# Mutating a nanobody against an ArsR family regulator

The target was an ArsR family transcriptional regulator from Betaproteobacteria: MSTASEAIITAGRRLQILTALSLRPQFRADPRNLRQELEVTGYAMTLTKLAVECAFLADLGLVDAPAEGLIRLTDDGLSVVRGLVKLPGIGTPEPGAL

The binder began as this nanobody: EVQLVESGGGTVQPGGSLRLSCEVSGTTVSDSVMGWDRQAPGKQRELVATISRDGKAYYADSVKGRFAISRDKDKNTVYLEMNNLKPEDTAVYYCDVIYDDDDDDSRYQSWGQGTQVTVSS

In silico complex, binder last:
Amino acid sequence: MSTASEAIITAGRRLQILTALSLRPQFRADPRNLRQELEVTGYAMTLTKLAVECAFLADLGLVDAPAEGLIRLTDDGLSVVRGLVKLPGIGTPEPGAL
Amino acid sequence: EVQLVESGGGTVQPGGSLRLSCEVSGTTVSDSVMGWDRQAPGKQRELVATISRDGKAYYADSVKGRFAISRDKDKNTVYLEMNNLKPEDTAVYYCDVIYDDDDDDSRYQSWGQGTQVTVSS
């Protein structure tokens, strides 16, 4: 698998994390439940990998990811899911309504 | 129940300006994510502007620098100032809101009935 293909897959996973949070009440999820939801939608990963990706997203201000507790989508993260913000290393959502 | 009522649309010449208003009831504009969408004939509805609960605004590339979203908490109203209007801005404009419903712990999105903006010579 090429480096470009790995970057595309990683960018897609990050977008899916944000998308999954956007569909939950109050834009938040327990990490274990989030991991399970991601697995069901085809984005299986360990809790450790999820924590690494959420730390990356938190550095960008797109989620709040405390060491313990719920992961929460910020309004900036919602703007990425809705297609108004494009950032390096994060996939672009399909055109459409939110 | 949440209701949105848009107003301020009309017909203007290219280069003109309009300000759209959206009166909101059933939720508070600062406790919700507010936005403006538009739909031109034969096109998909597209989000053109949004304002987060902390007041940060985002815009579609096609309207950046020309449109400004704002809100007035006292009037519970959201605005879209549209400047330097172009024929491609012709559309029905809808206000939207994303909020949580306490009763079923679900996220909802609602739109108003829309207001027509026409940009033509």
């Amino acid at each position: 698998m090429s480096t470009a293909s790995e970057a595309i897959i990683t960018a897609g996973r990050r977008l899916q994390i944000l998308t999954a949070l956007s569909l939950r009440p109050q834009f938040r999820a327990d990490p274990r439940n989030l991991r399970q939801e991601l697995e069901v939608t085809g984005y299986a990963m360990t809790l450790t990998k999820l924590a690494v990706e959420c730390a990356f997203l938190a550095d960008l201000g797109l989620v709040d990811a405390p060491a313990e507790g719920l992961i929460r989508l910020t309004d900036d993260g919602l703007s990425v899911v809705r297609g108004l913000v494009k950032l390096p290393g994060i996939g672009t959502p399909e055109p459409g309504a939110l | 129940e949440v209701q949105l009522v848009e107003s301020g649309g009309g017909t203007v010449q290219p280069g003109g300006s309009l300000r759209l208003s959206c009166e909101v009831s059933g939720t508070t504009v600062s406790d919700s994510v507010m936005g403006w969408d538009r739909q031109a004939p034969g096109k998909q509805r597209e989000l053109v502007a949004t304002i987060s609960r902390d007041g940060k605004a985002y815009y579609a590339d096609s309207v950046k620098g020309r449109f400004a979203i704002s809100r007035d908490k006292d009037k519970n109203t959201v605005y879209l100032e549209m400047n330097n209007l172009k024929p491609e801005d012709t559309a029905v404009y809808y206000c939207d809101v994303i909020y949580d419903d306490d009763d079923d712990d679900s996220r909802y999105q609602s739109w108003g009935q829309g207001t027509q903006v026409t940009v033509s010579s």

The site had two parts. On the target's helical stretch from D75 to R82, three charges formed salt bridges: D75 with binder R53, D76 with binder K56, and R82 with binder D96. Around them, target L78, L84 and V85 offered a nonpolar surface to binder V33, L47, T50 and Y58. The other part, target S22 and the loop from R24 to F27, faced CDR3. Numbering is sequential along each chain and follows no antibody scheme.

All structures and binding effects here were computed, not measured in a laboratory. Each mutant was made from and compared with the template, the best design up to that point.

Mutant 1. S52Y/Y58N/R107L replaced three contact residues. Binder S52 had rested against target D75, Y58 had hydrogen-bonded to target D76 while covering S79, L84 and V85, and R107 had bonded to the target's S22 backbone. This mutant was predicted to bind less strongly and was dropped. It could not be placed reliably, though losing the broad tyrosine ring at 58 was one plausible cost.

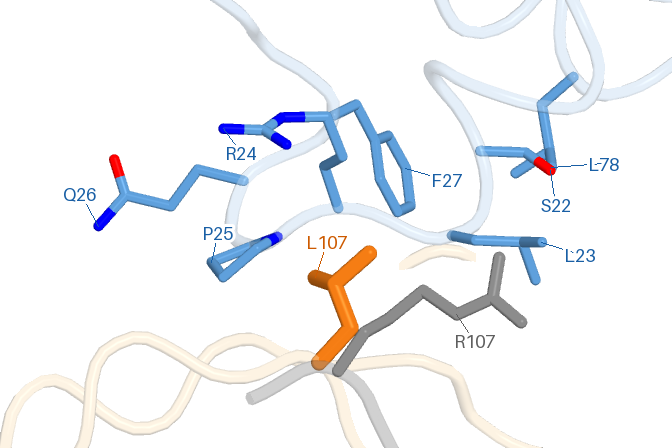
R107L overlaid on the template's pose near target S22 to F27, with the old side chain gray, the new one orange and target residues blue. Here and below, any dashes link polar atoms that lie close in one sampled model; the text follows the consensus of the predictions, so the two can differ.

Mutant 2. I98Y/D100V altered CDR3, where I98 had lain against target F27 and R82, and D100 had hydrogen-bonded to the target's Q26 backbone. With this pair included, the binder was expected to underperform the template. No dependable pose emerged, but valine cannot make that hydrogen bond, and tyrosine may have fitted the isoleucine's space poorly.

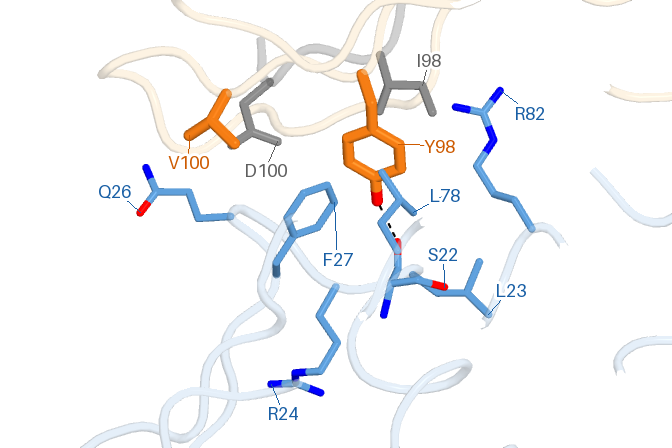
I98Y and D100V with target Q26, F27 and R82.

Mutant 3. Y59L/R107K changed a CDR2 tyrosine that grazed target L84 and the arginine lying on target S22 and F27. In the prediction, the pair seemed to hurt binding. The new contacts were uncertain, so I could conclude only that keeping a positive charge at binder position 107 was insufficient in this combination.

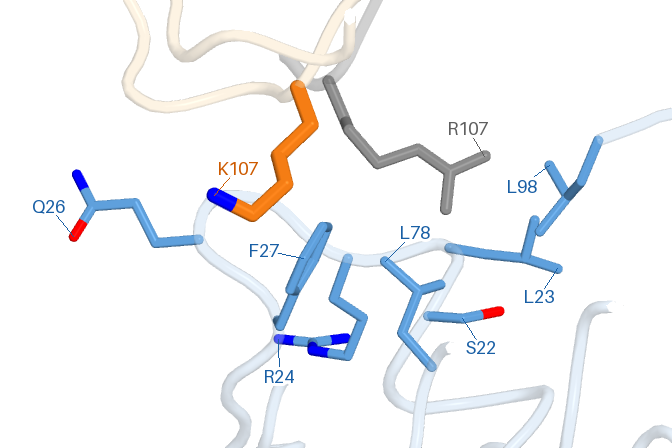
R107K superimposed on the template's pose beside target S22 and F27.

Mutant 4. A57T/Y58L changed neighbours in CDR2: the alanine had no consistent partner, whereas the tyrosine spanned target D76, S79, L84 and V85. Modelled binding was weaker, with no trustworthy geometry. I suspected the leucine, which stays hydrophobic but gives up both the flat ring and the hydroxyl.

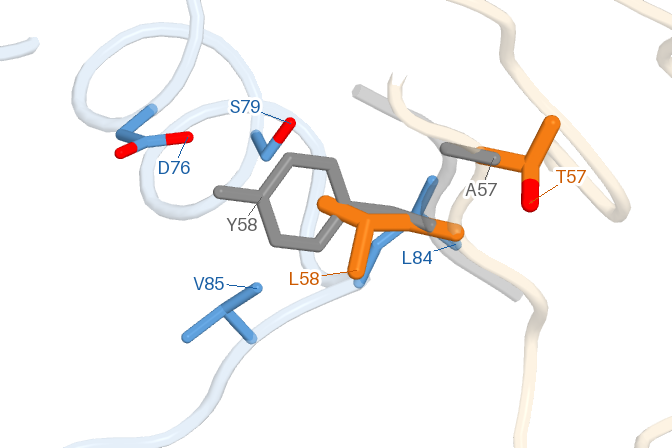
A57T and Y58L with target D76, S79, L84 and V85.

Mutant 5. S52F/I98V enlarged the serine beside target D75 and shortened the isoleucine against target F27 and R82. Carrying both, the binder was predicted to fall short of the template, and its placement was unclear. A phenyl ring is a poor neighbour for a carboxylate and valine offers less packing surface, so either could have contributed.

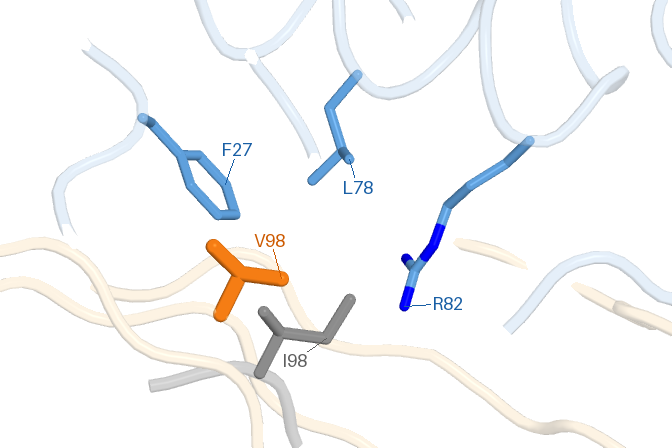
I98V with target F27, L78 and R82.

Mutant 6. R53N/Q109I removed the arginine paired with target D75 and a CDR3 glutamine that only brushed target R82 and L98. The computed effect on binding was unfavorable. Asparagine cannot form the salt bridge, but without a credible pose I could not separate that loss from the change at 109.

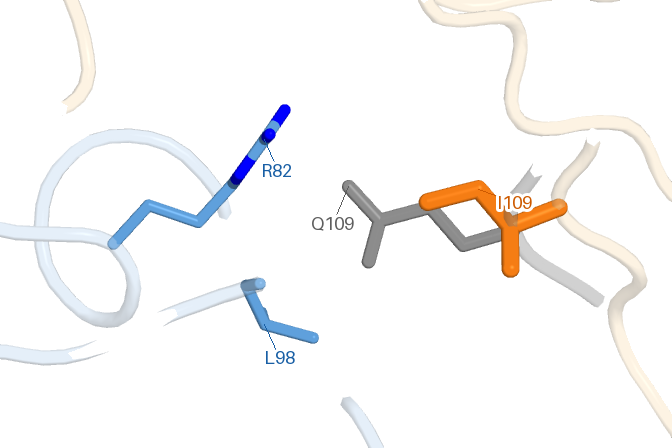
Q109I laid onto the template's pose near target R82 and L98.

Mutant 7. R53Y/Y59I/I98M replaced the same arginine, the tyrosine skimming target L84, and the isoleucine on target F27 and R82. The mutant probably bound less strongly, according to the prediction. Its orientation was unresolved; exchanging a compact branched side chain for flexible methionine was one of several possible costs.

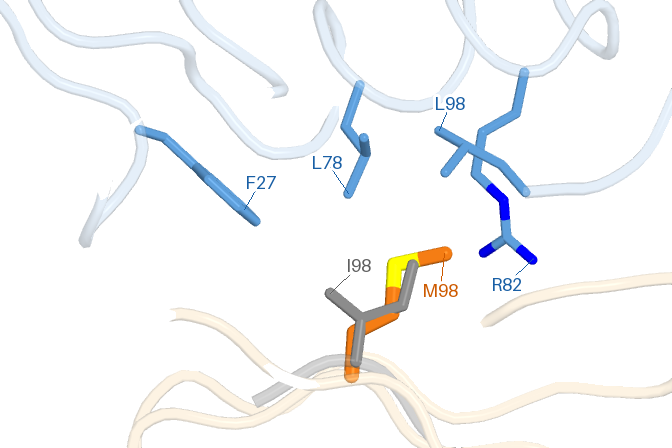
I98M set in the template's pose with target F27, L78 and R82.

Mutant 8. Y58F/Y59R/Q109I removed the hydroxyl from the tyrosine bonded to target D76 and changed two marginal contacts, near target L84 and R82. With these mutations, the binder was expected to trail the template, still the starting design. No reliable complex resulted. A ring alone may be insufficient at 58, although the accompanying mutations confounded that reading.

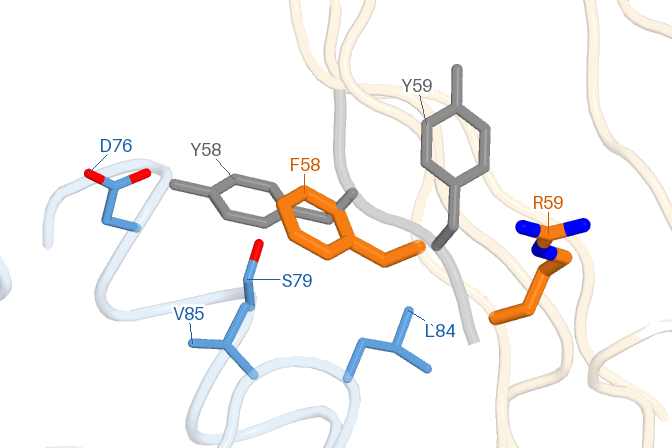
Y58F and Y59R with target D76, S79, L84 and V85.

Mutant 9. Y99W/R107Q changed a CDR3 tyrosine with no regular target contact and the arginine on target S22 and F27. The pair seemed to help predicted binding greatly, and this mutant became the template. Binder Q107 hydrogen-bonded to the backbone of both target S22 and R24 and lay against L23 and R24, while binder W99 found no steady partner. An amide can both donate and accept hydrogen bonds, which probably suited this exposed backbone, though the tryptophan may have helped by shaping CDR3. Elsewhere, binder V33 reached target F27, and binder S52 and Y58 gained hydrogen bonds to target D75, the latter to its backbone. Binder R53 lost its salt bridge and hydrogen bond to that aspartate, and Y58 slipped off target V85.

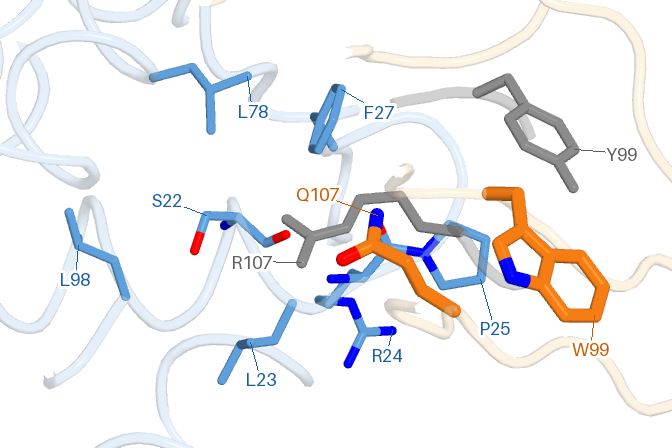
Y99W and R107Q with target S22, L23, R24 and F27.

Mutant 10. Y59F/D100L/D105R replaced the aspartate that met target P25 and the Q26 backbone, D100, along with two residues at the fringe of target L84 and P25. Predicted binding was far weaker, and the mutant was discarded. The pose was too uncertain to read, but as in mutant 2, a hydrophobic residue at 100 could not have kept the side chain's hydrogen bond.

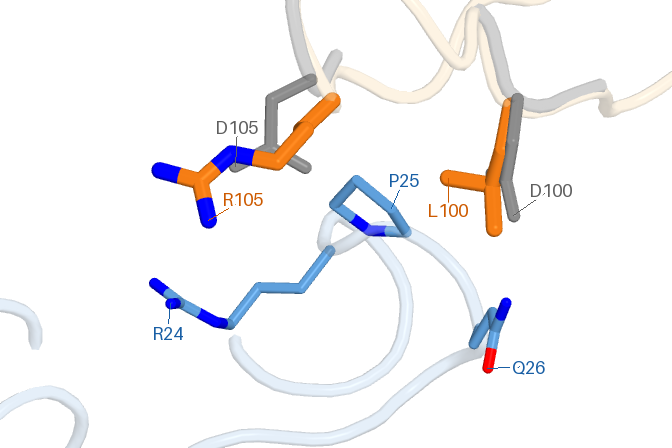
D100L and D105R overlaid on the template's pose by target R24, P25 and Q26.

Mutant 11. D54S/A57T/S106K changed an aspartate close to target D75, the partnerless alanine, and a serine just reaching target P25. With all three, the binder was predicted to outbind the template, and it became the new one. Binder S54 now hydrogen-bonded to target D75, while T57 and K106 added no contacts. The likeliest explanation, though not isolated, was that a small donor had replaced repulsion between two carboxylates.

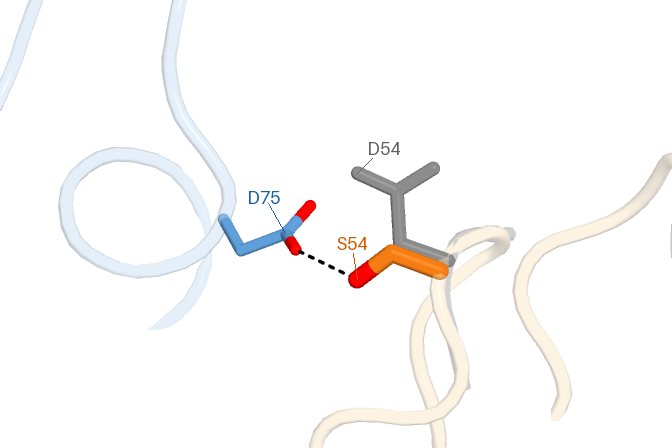
D54S beside target D75.

Mutant 12. D102P/D103E/D105G reworked the acidic run in CDR3; of these three, only D105 had even grazed target P25. The mutations seemed not to matter for modelled binding and were not kept. Binder G105 remained marginal and the other two stayed out of contact, suggesting that these side chains contributed little.

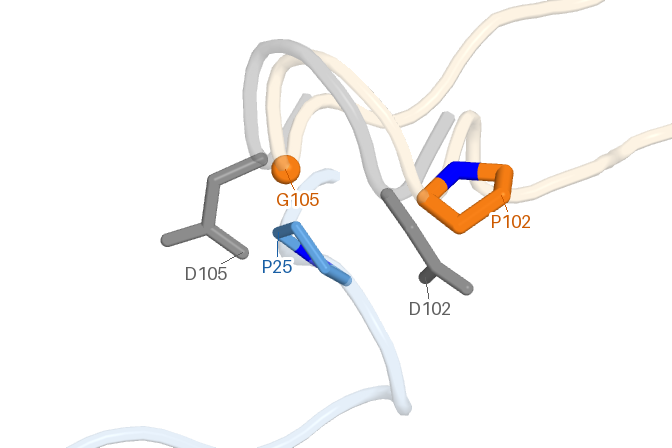
D102P and D105G with target P25.

Mutant 13. V33T/Y58I/Y59F changed the CDR1 valine on target F27 and L78, the tyrosine now spread across target D75, D76, S79, L84 and V85, and its peripheral neighbour. This mutant was computed to bind far less strongly and had no convincing pose. Isoleucine presumably could not reproduce the tyrosine's bonding and coverage, and threonine brought a hydroxyl to a nonpolar patch.

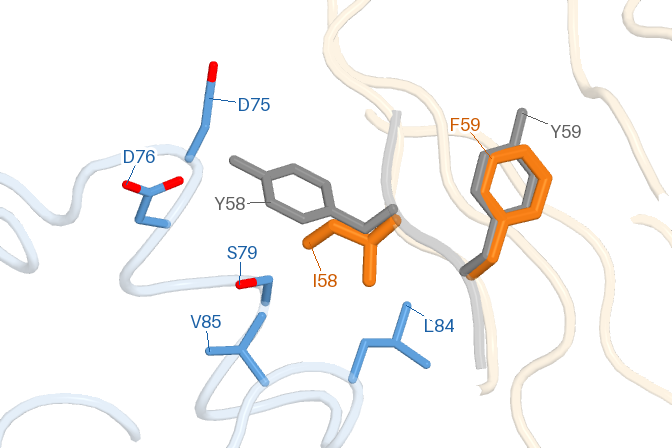
Y58I and Y59F superimposed on the template's pose with target D75, D76, S79, L84 and V85.

Mutant 14. S30T/D103E made conservative changes in CDR1 and CDR3 at positions without stable target contacts. With both present, the binder was expected to fall far below the template. Neither new residue engaged the target, yet binder R53 and D100 each lost a hydrogen bond to target Q26. The effect was presumably indirect, and since D103E had been tolerated in mutant 12, suspicion fell on S30T.

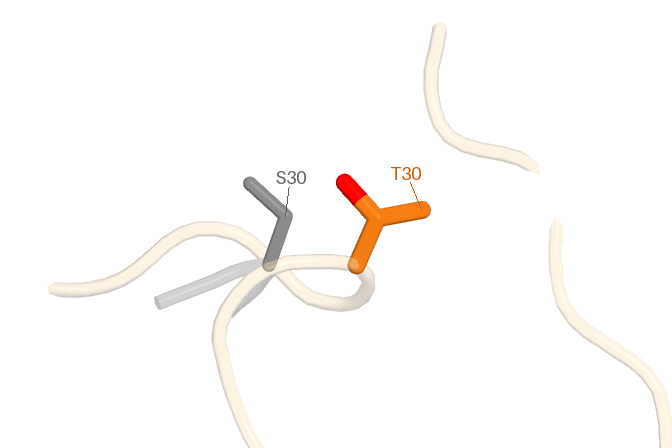
S30T, with no target residue near enough to draw.

Mutant 15. D31T/D104L removed two aspartates, in CDR1 and CDR3, that had no lasting contact with the target. Predicted binding seemed indifferent, and the template stayed. The replacements also made no contact. Binder R53 lost its hydrogen bond to target Q26, which suggested that this bond alone was dispensable.

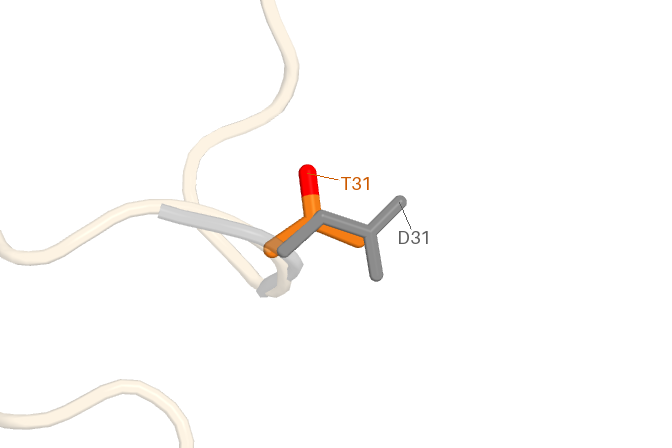
D31T, with no target residue within drawing range.

Mutant 16. S30T/D105G combined changes at the noncontacting CDR1 serine and the aspartate at the edge of target P25. The mutant was predicted to bind much less strongly and could not be positioned with confidence. D105G had been tolerated in mutant 12, so S30T was again the suspect, although the contacts did not explain why.

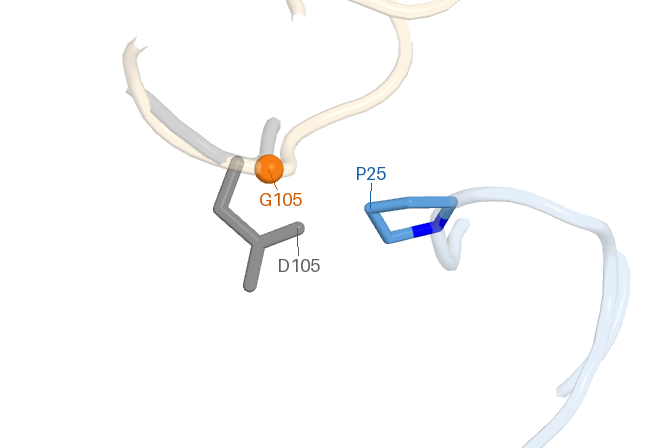
D105G placed in the template's pose near target P25.

Mutant 17. S52N/R53V/I98Y replaced the serine bonded to target D75, the arginine now on target Q26 and F27, and the isoleucine against target F27 and R82. With this trio, the binder was expected to underperform the template badly. No firm pose was available, but disturbing both parts of the site at once probably cost too much.

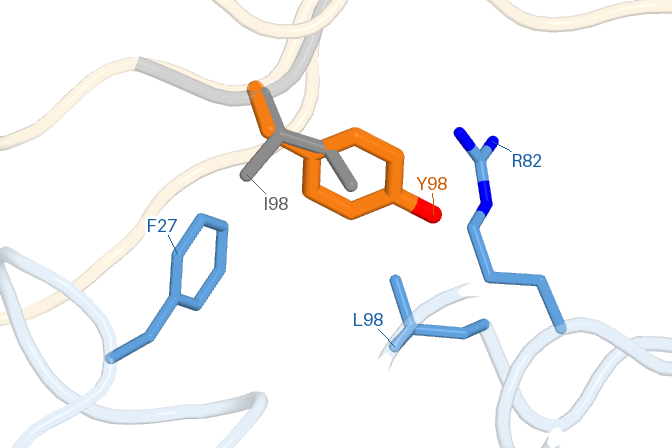
I98Y overlaid on the template's pose with target F27, R82 and L98.

The best design overall was mutant 11, carrying D54S/A57T/Y99W/S106K/R107Q. It was predicted to bind far better than the starting nanobody, with moderate confidence in its interface.

Its sequence was: EVQLVESGGGTVQPGGSLRLSCEVSGTTVSDSVMGWDRQAPGKQRELVATISRSGKTYYADSVKGRFAISRDKDKNTVYLEMNNLKPEDTAVYYCDVIWDDDDDDKQYQSWGQGTQVTVSS

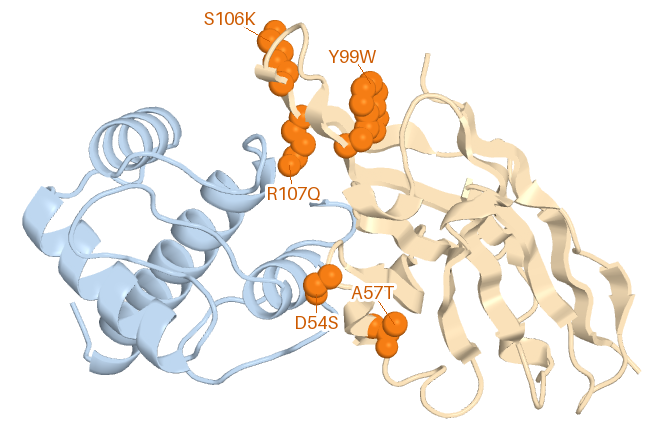
The final complex, with the target pale blue, the binder pale orange and side chains that differ from the start as orange spheres.

Along the target's helical stretch, the predictions favored small hydrogen-bond donors facing D75, supplied by binder S52 and S54, in preference to a like charge or a bulky ring. Binder K56 and D96 complemented target D76 and R82, while binder Y58 combined hydrogen bonding to target D76 with broad packing. Compact side chains at binder V33, L47, T50 and I98 covered target F27, L78, R82 and L84. From target S22 to Q26, the predictions favored polar groups able to bond to backbone, namely binder Q107 and D100.

They argued against replacing binder S52, R53, Y58, I98 or D100, and against S30T despite its lack of target contact. Every such mutant fared worse, although each carried several mutations, so individual blame remained an inference. The room for variation appeared to lie at binder position 31 and in the acidic run from 102 to 105.